Student: What surface does this nanobody cover on its target?

Tutor: A mostly helical patch, with adjoining loops, on a CdiI immunity protein domain-containing protein from Mycobacteriaceae. Every structure and effect we discuss comes from a computed prediction of the interface, not from measurement.

Student: Here is the target sequence: MTRADDFDNTSWKLRQFFGAYFHEDWSLDANDTEEVVEQYLAENRVSPEQAAKLAARIDQIIATHPESELKRVLFDTWGSYYAATAPETYATWLAEIAARFRQVT

And the starting nanobody, numbered sequentially along its chain: QVQLVESGGGLVQAEGSLRLSCLVSGDNFERYRGGWYRQAPGKQREFVARIQGKYYEFYADSVRGRFTISKDNSKKTLYLQMGSLQPEDTAVYYCRLGLSSAYWGQGTQVTVSS

Folding the sequences together gives this model.
């Protein structure tokens, strides 16, 4: 399988994570981001290899967009309703998620 | 105040299709965002599909390209169209709606025989 196939597949899975778990009413299902991420990992039986690919894809989102665009990009492309409130930024929120994914063993 | 009734489960042959329905009773169906989950015996509950608005559908990798979630506001019903069914899809399927707490249906059994 080519790198393009892996990228498209990982991006598809990442879109499912954001859209299904940071949905419009996500805060009724979970108290914070950590709880959302743990629900996702458990319910989808995410492997360490897949989690690492998801983390790397998140890093690419951070690297390719200024903070001022991230709310719009996360909503429009990734389906996320999460609202970062100062002092949290969207970049620090994303980095937290990527860090947790890299801890999957 | 919110009541969910799943239907449409049953026994089906591999490669077959089923359509699950979740009829939502009570006020404000339009406000609820809904999804489908499933649980096979001895396994953890797993996410299957979620819909938010008419443009935002999300799926588990295991059902990608085979299942379709949809919503009909006039009938207050959430649907799961399941195609290309395999024995590993055998589970109790639950409709879920989100507000201050999760609302779950009682589930409908889907059994896929080889």
């Amino acid at each position: 399988m080519t790198r393009a196939d892996d990228f498209d597949n990982t991006s598809w899975k990442l879109r499912q994570f954001f859209g299904a778990y940071f949905h419009e009413d996500w805060s009724l299902d979970a108290n914070d981001t950590e709880e959302v991420v743990e629900q996702y990992l458990a319910e989808n039986r995410v492997s360490p290899e897949q989690a690492a690919k998801l983390a790397a894809r998140i890093d690419q989102i951070i690297a390719t967009h200024p903070e001022s665009e991230l709310k719009r990009v996360l909503f429009d492309t990734w389906g996320s309703y999460y609202a970062a409130t100062a002092p949290e930024t969207y970049a620090t929120w994303l980095a937290e998620i990527a860090a947790r994914f890299r801890q999957v063993t | 105040q919110v009541q969910l009734v799943e239907s449409g489960g049953g026994l089906v042959q591999a490669e077959g299709s089923l359509r699950l329905s979740c009829l939502v009773s009570g006020d404000n169906f339009e406000r609820y965002r809904g999804g489908w989950y499933r649980q096979a015996p001895g396994k953890q509950r797993e996410f299957v599909a979620r819909i938010q608005g008419k443009y935002y559908e999300f799926y588990a990798d295991s059902v990608r390209g085979r299942f379709t979630i949809s919503k009909d506001n006039s009938k207050k019903t959430l649907y799961l169209q399941m195609g290309s069914l395999q024995p590993e899809d055998t589970a109790v399927y639950y409709c879920r709606l989100g507000l201050s707490s999760a609302y779950w249906g009682q589930g409908t059994q889907v059994t896929v025989s080889s």

If we make p.Tyr56Trp in the binder's CDR2, do we lose affinity?

Tutor: No, we are predicted to gain it, and this becomes the parent, the design that further mutations build on. The starting nanobody cannot be placed reliably, whereas Trp56 rests against target Phe75, Gly79 and Tyr81. Its larger ring plausibly suits that aromatic patch.

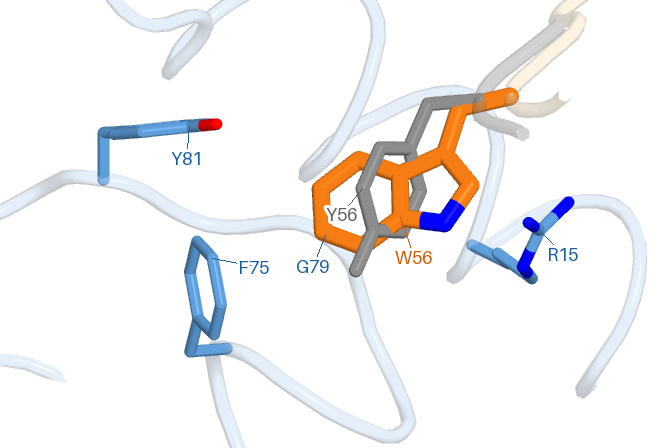
Binder p.Tyr56Trp with target Arg15, Phe75, Gly79 and Tyr81, showing the old side chain in gray, the new in orange and the target's residues in blue. In every panel, a dashed line is a polar contact in that particular model; the discussion ignores those that don't recur across predictions.

Student: Does p.Trp56Phe strengthen the binder's hold on the target?

Tutor: No, predicted binding gets weaker. Phe56 gives up tryptophan's contacts and only grazes target Arg15. With both tyrosine and phenylalanine trailing tryptophan, a single ring seems too small here.

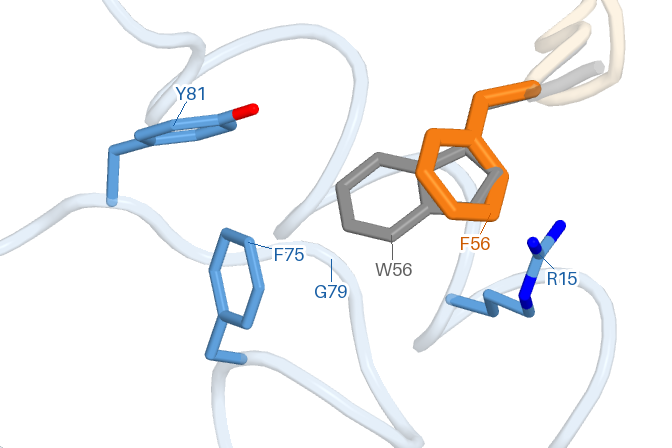
Binder p.Trp56Phe with target Arg15, Phe75, Gly79 and Tyr81.

Student: Is binding lost with p.Leu99Lys, in CDR3?

Tutor: Yes, predicted binding declines sharply. Leu99 brushes target Asp25, so a positive charge might look attractive, but the lysine variant has no dependable placement. A nearby acid does not guarantee a salt bridge.

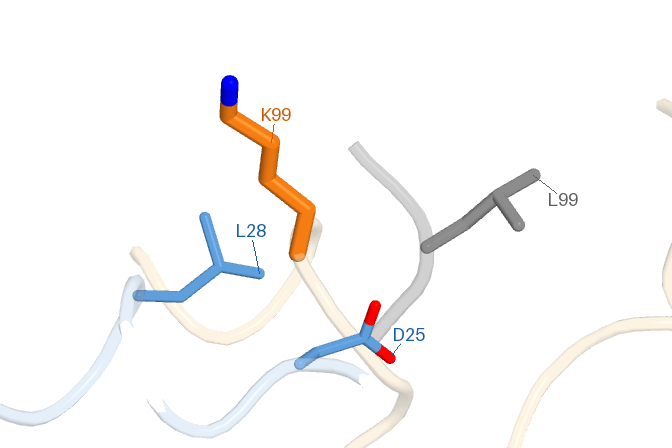
Binder p.Leu99Lys, overlaid on the parent's pose, with target Asp25 and Leu28.

Student: If we make p.Leu99Arg instead, do we lose affinity?

Tutor: Yes, computed affinity falls, though less than with lysine. Leucine's light touch on target Asp25 again gives way to an uncertain pose, suggesting that long, positive side chains fit poorly here.

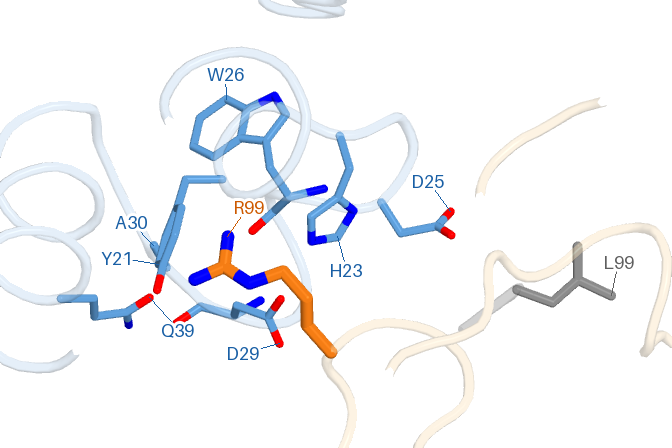
Binder p.Leu99Arg, overlaid on the parent's pose, with target residues including His23, Asp25 and Asp29.

Student: Does p.Phe58Tyr, in CDR2, strengthen the hold?

Tutor: No, modelled binding gets weaker. Phe58 lies against target Arg15, Gln16, Gly19 and Ala20, where small helical residues leave room for a ring. With tyrosine the arrangement becomes uncertain, perhaps because its hydroxyl is hard to accommodate.

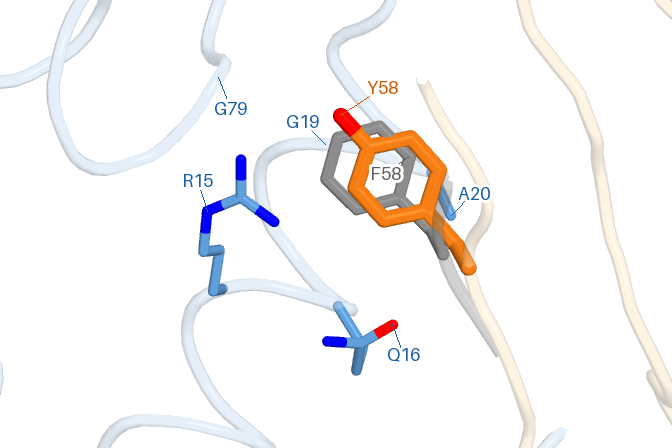
Binder p.Phe58Tyr with target Arg15, Gln16, Gly19, Ala20 and Gly79.

Student: Is binding lost with p.Phe58Thr?

Tutor: Yes, it is predicted to decline steeply, and no trustworthy pose emerges. Short, polar threonine probably cannot cover the stretch of target helix that phenylalanine does.

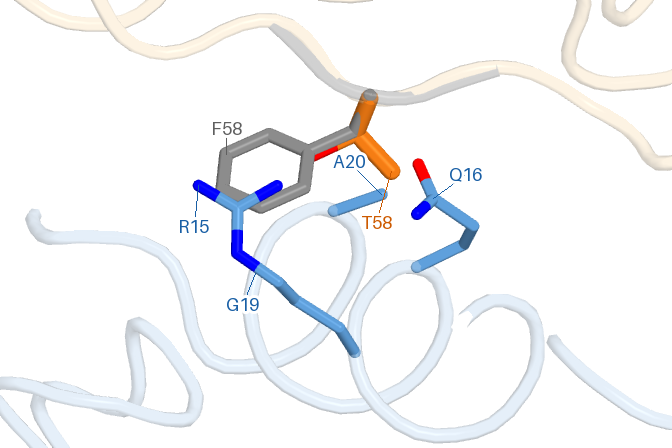
Binder p.Phe58Thr, overlaid on the parent's pose, with target Arg15, Gln16, Gly19 and Ala20.

Student: If we make p.Phe58Gln, p.Arg96Asn and p.Leu99His together, do we lose affinity?

Tutor: Yes, expected affinity falls a long way, and the binder's position is unresolved. This round removes the ring on the target helix, the CDR3 arginine that forms a salt bridge with target Asp29, and the leucine beside target Asp25. We cannot divide the blame from this round alone.

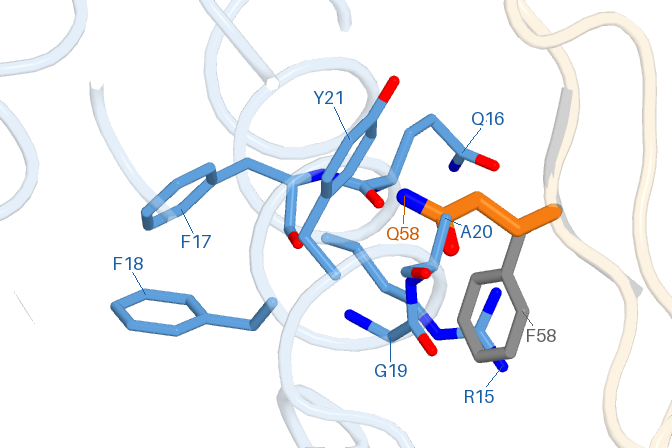
Binder p.Phe58Gln, overlaid on the parent's pose, with target Arg15 through Tyr21.

Student: Does combining p.Tyr59Gln, p.Arg96Lys and p.Ser101Gly strengthen the hold?

Tutor: No, predicted binding gets much weaker. In the parent, Tyr59 in CDR2 leans on target Trp12 and makes a backbone hydrogen bond to target Gln16, Arg96 pairs with target Asp29, and Ser101 in CDR3 skims target Leu28. The variant cannot be placed with confidence. Lysine keeps the positive charge, but any of the three mutations could be responsible.

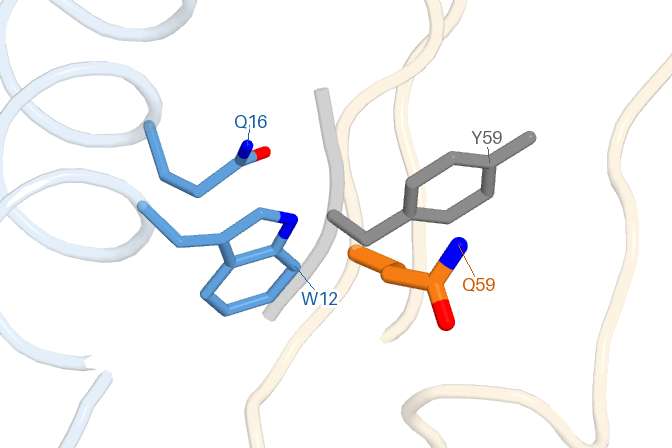
Binder p.Tyr59Gln with target Trp12 and Gln16.

Student: Is binding lost with p.Arg96Phe alone?

Tutor: Yes, computed binding declines sharply, leaving no reliable pose. An uncharged ring cannot replace the salt bridge to target Asp29, which suggests that this pairing matters.

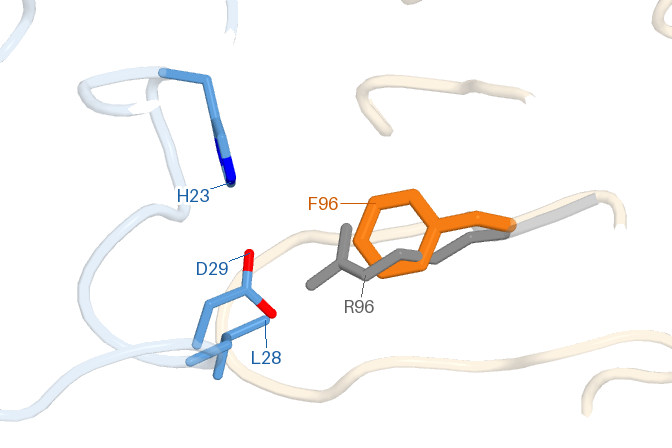
Binder p.Arg96Phe, overlaid on the parent's pose, with target His23, Leu28 and Asp29.

Student: If we make p.Arg50Val, in CDR2, do we lose affinity?

Tutor: Yes, predicted affinity falls. Arg50 lies against target His23 and hydrogen-bonds to it. With valine the binder sits differently, and Val50 just reaches target Glu43. The long, hydrogen-bonding arginine may help set the binder's orientation.

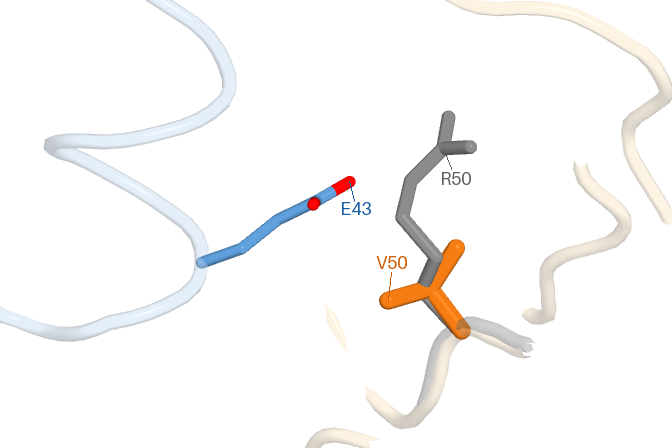
Binder p.Arg50Val with target Glu43, the parent overlaid on the variant's pose.

Student: Does p.Leu99His by itself strengthen the hold?

Tutor: No, modelled binding gets weaker, and the pose becomes doubtful. Leucine's faint contact with target Asp25 offers little to explain that.

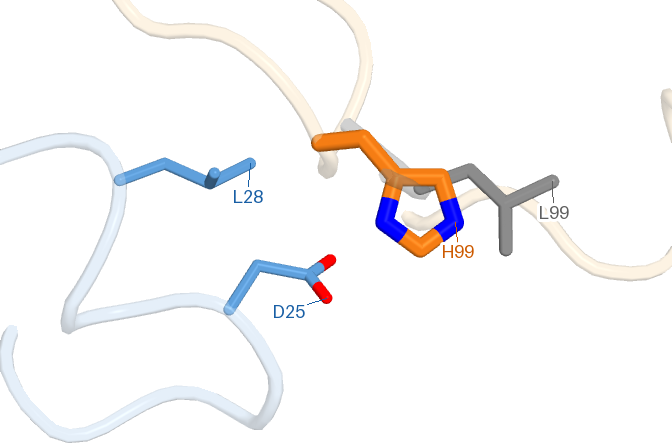
Binder p.Leu99His, overlaid on the parent's pose, with target Asp25 and Leu28.

Student: Is binding lost with p.Leu99Phe?

Tutor: No, it's roughly preserved in the prediction, and the parent keeps leucine. Phe99 grazes target Leu28 as well as Asp25, without settling against either. Bulk alone therefore seems not to be the difficulty at this position.

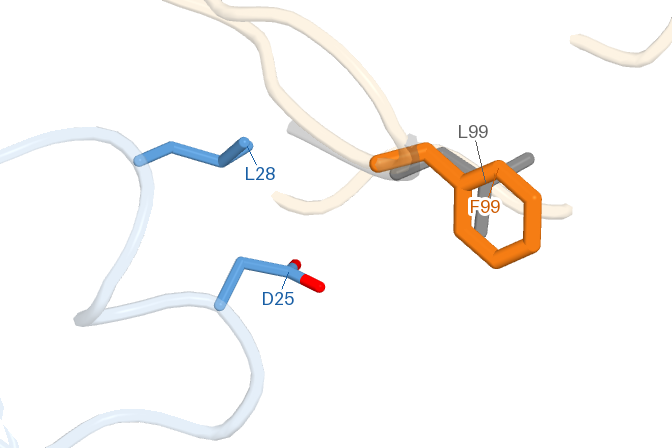
Binder p.Leu99Phe with target Asp25 and Leu28.

Student: If we make p.Leu99Asn, do we lose affinity?

Tutor: No, we gain predicted affinity, and this is the new parent. Like leucine, Asn99 hardly touches target Asp25, but the binder's framework residue Phe47 gains a backbone hydrogen bond to target Glu43. The small, neutral, polar side chain may help indirectly, since its own contact does not explain the gain.

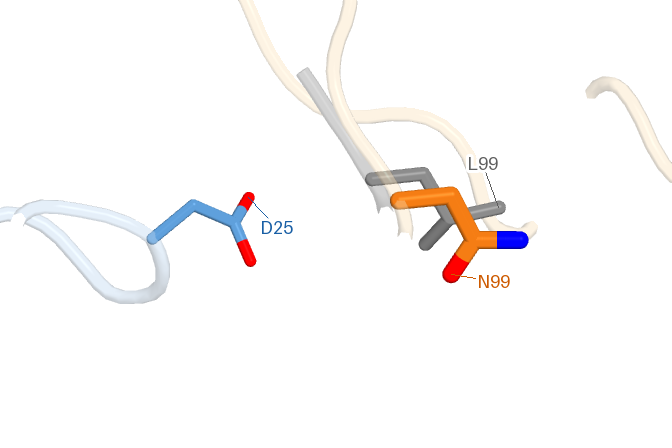
Binder p.Leu99Asn with target Asp25.

Student: Does p.Lys54Arg, in CDR2, strengthen the hold?

Tutor: No, computed binding gets much weaker. Lys54 has no consistent contact with the target, yet the arginine variant lacks a dependable pose. The contacts do not account for so large an effect from a swap that keeps the charge.

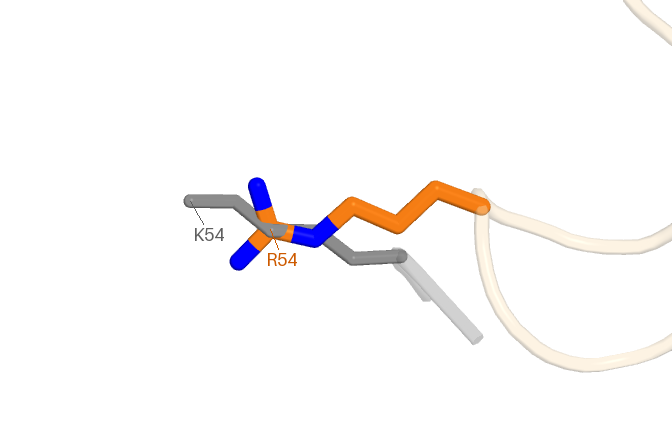
Binder p.Lys54Arg, with no target residue near enough to draw.

Student: Is binding lost with p.Phe58Gly, p.Arg96Gly and p.Ser101Pro together?

Tutor: Yes, predicted binding declines greatly, and the placement is uncertain. The glycines remove the ring against target Arg15, Gln16 and Gly19 and the charge paired with target Asp29, while proline may constrain CDR3 where serine brushed target Leu28. Their separate effects are unknown.

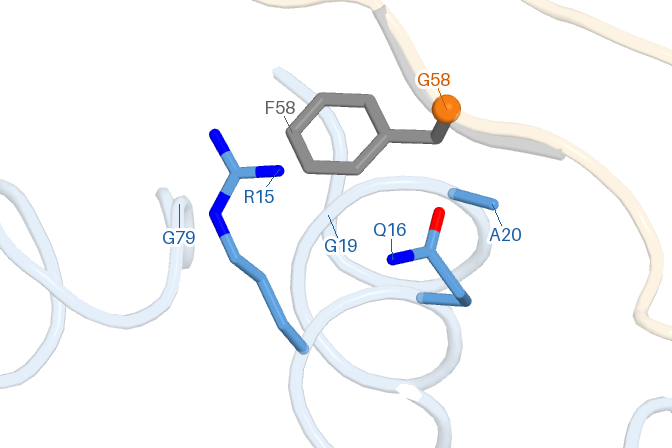
Binder p.Phe58Gly, overlaid on the parent's pose, with target Arg15, Gln16, Gly19, Ala20 and Gly79.

Student: If we make p.Gly98Thr, in CDR3, do we lose affinity?

Tutor: No, we are predicted to gain a great deal, and this becomes the parent. Gly98 only skims target Asp25, whereas Thr98 hydrogen-bonds to it and nestles against both it and target Leu28. Threonine offers a hydroxyl and a methyl group, a plausible match for an acid beside a hydrophobic residue.

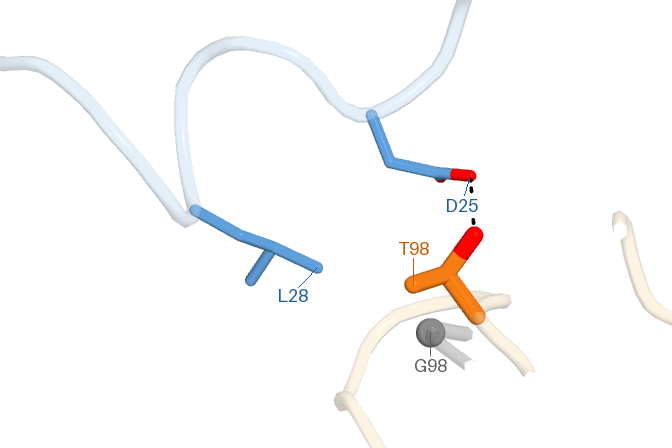
Binder p.Gly98Thr with target Asp25 and Leu28.

Student: Does p.Lys54Arg strengthen the hold of this parent?

Tutor: No, predicted binding stays roughly where it was, so lysine remains. Neither side chain makes a lasting contact with the target. The same mutation is very costly without Thr98, so a better anchored CDR3 may make the binder more tolerant.

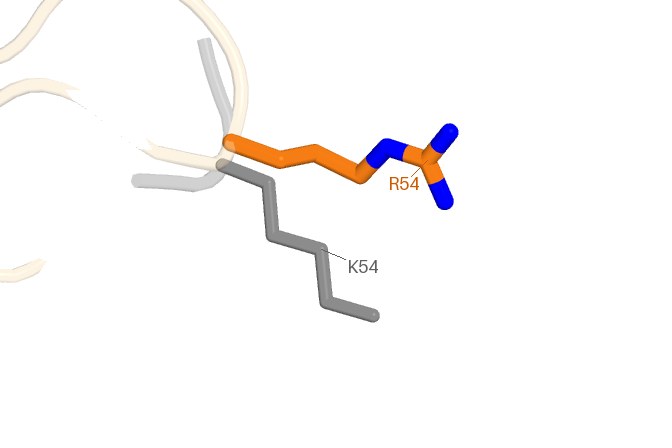
Binder p.Lys54Arg, with no target residue within drawing range.

Student: Is binding lost with p.Arg96Ile?

Tutor: Yes, modelled binding declines sharply. The salt bridge to target Asp29 disappears, and Ile96 finds no steady partner. Binder Arg50 also loses its hydrogen bond to target His23 and its salt bridge to target Asp25, bonding instead to the backbone of target Ala20, while binder Trp56 leaves target Phe75. Arg96 thus appears to support contacts beyond its own.

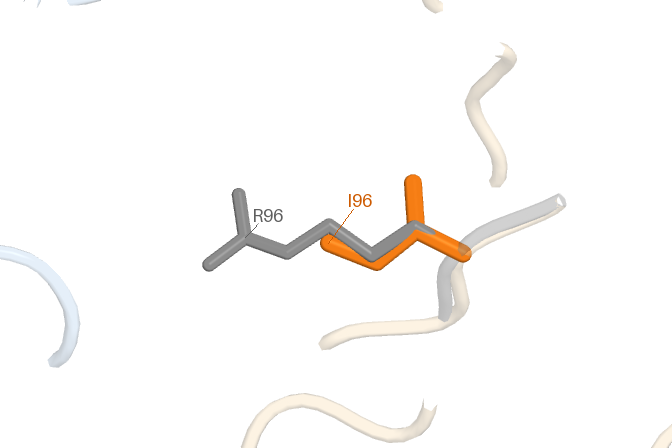
Binder p.Arg96Ile, the parent overlaid on the variant's pose, with no target residue near enough to draw.

Student: If we make p.Arg33Gly in CDR1, with p.Gln52Asp and p.Lys54Arg in CDR2, do we lose affinity?

Tutor: No, we gain it in the prediction, and all three are kept. Arg54 now hydrogen-bonds to target Tyr81 and the backbones of target Phe75 and Gly79, and lies against both aromatic residues. Asp52 retains glutamine's hydrogen bond and packing with target Tyr81. Gly33 has no steady contact, giving up arginine's packing on target Glu24 and its salt bridges to target Glu24 and Asp25.

Elsewhere, binder Trp56 trades target Phe75 and Tyr81 for Asp76. Binder Ser100 gains a backbone hydrogen bond to target Asp25, while binder Arg50 loses its salt bridge to that residue. Since p.Lys54Arg alone brings no predicted gain, its companions may let it reach the target, but no single mutation can take the credit.

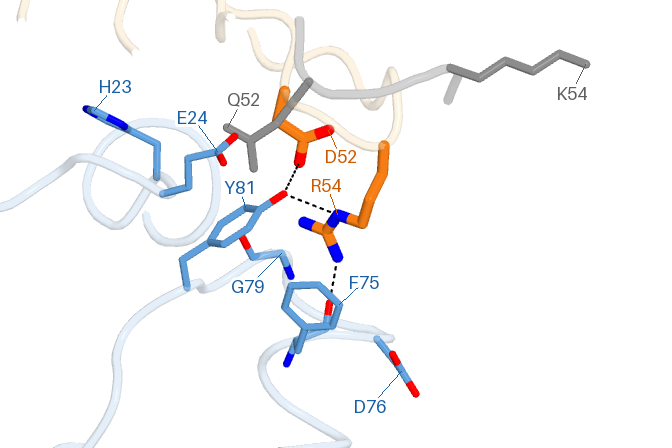
Binder p.Gln52Asp and p.Lys54Arg with target His23, Glu24, Phe75, Asp76, Gly79 and Tyr81.

Student: Which design comes out best overall?

Tutor: That one, which is predicted to bind far better than the start and has a confidently modelled interface. It carries p.Arg33Gly, p.Gln52Asp, p.Lys54Arg, p.Tyr56Trp, p.Gly98Thr and p.Leu99Asn.

Its sequence is: QVQLVESGGGLVQAEGSLRLSCLVSGDNFERYGGGWYRQAPGKQREFVARIDGRYWEFYADSVRGRFTISKDNSKKTLYLQMGSLQPEDTAVYYCRLTNSSAYWGQGTQVTVSS

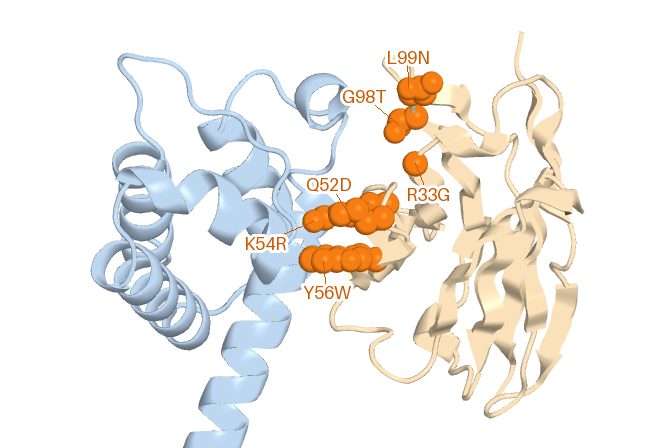
The whole final complex, with the target pale blue, the binder pale orange and side chains that differ from the start as orange spheres.

Student: So what does this target want from a binder?

Tutor: In CDR2, the predictions favor tryptophan at 56 beside target Gly79, phenylalanine at 58 against the helix around target Gly19, and arginine at 50 for target His23. They favor Asp52 and Arg54 around target Tyr81 as a package with Gly33. In CDR3, they favor arginine at 96 for target Asp29, threonine at 98 for target Asp25 and Leu28, and neutral asparagine at 99.

Other modelled contacts are never tested singly. Binder Phe47 rests on target Ala20 and Tyr21, binder Tyr59 and Arg64 rest on target Trp12, and binder Asp61 pairs with target Lys13.

The predictions argue against a smaller ring at binder position 56, a hydroxylated or missing ring at 58, valine at 50, hydrophobic replacements at 96, and lysine, arginine or histidine at 99, even with a target acid close by.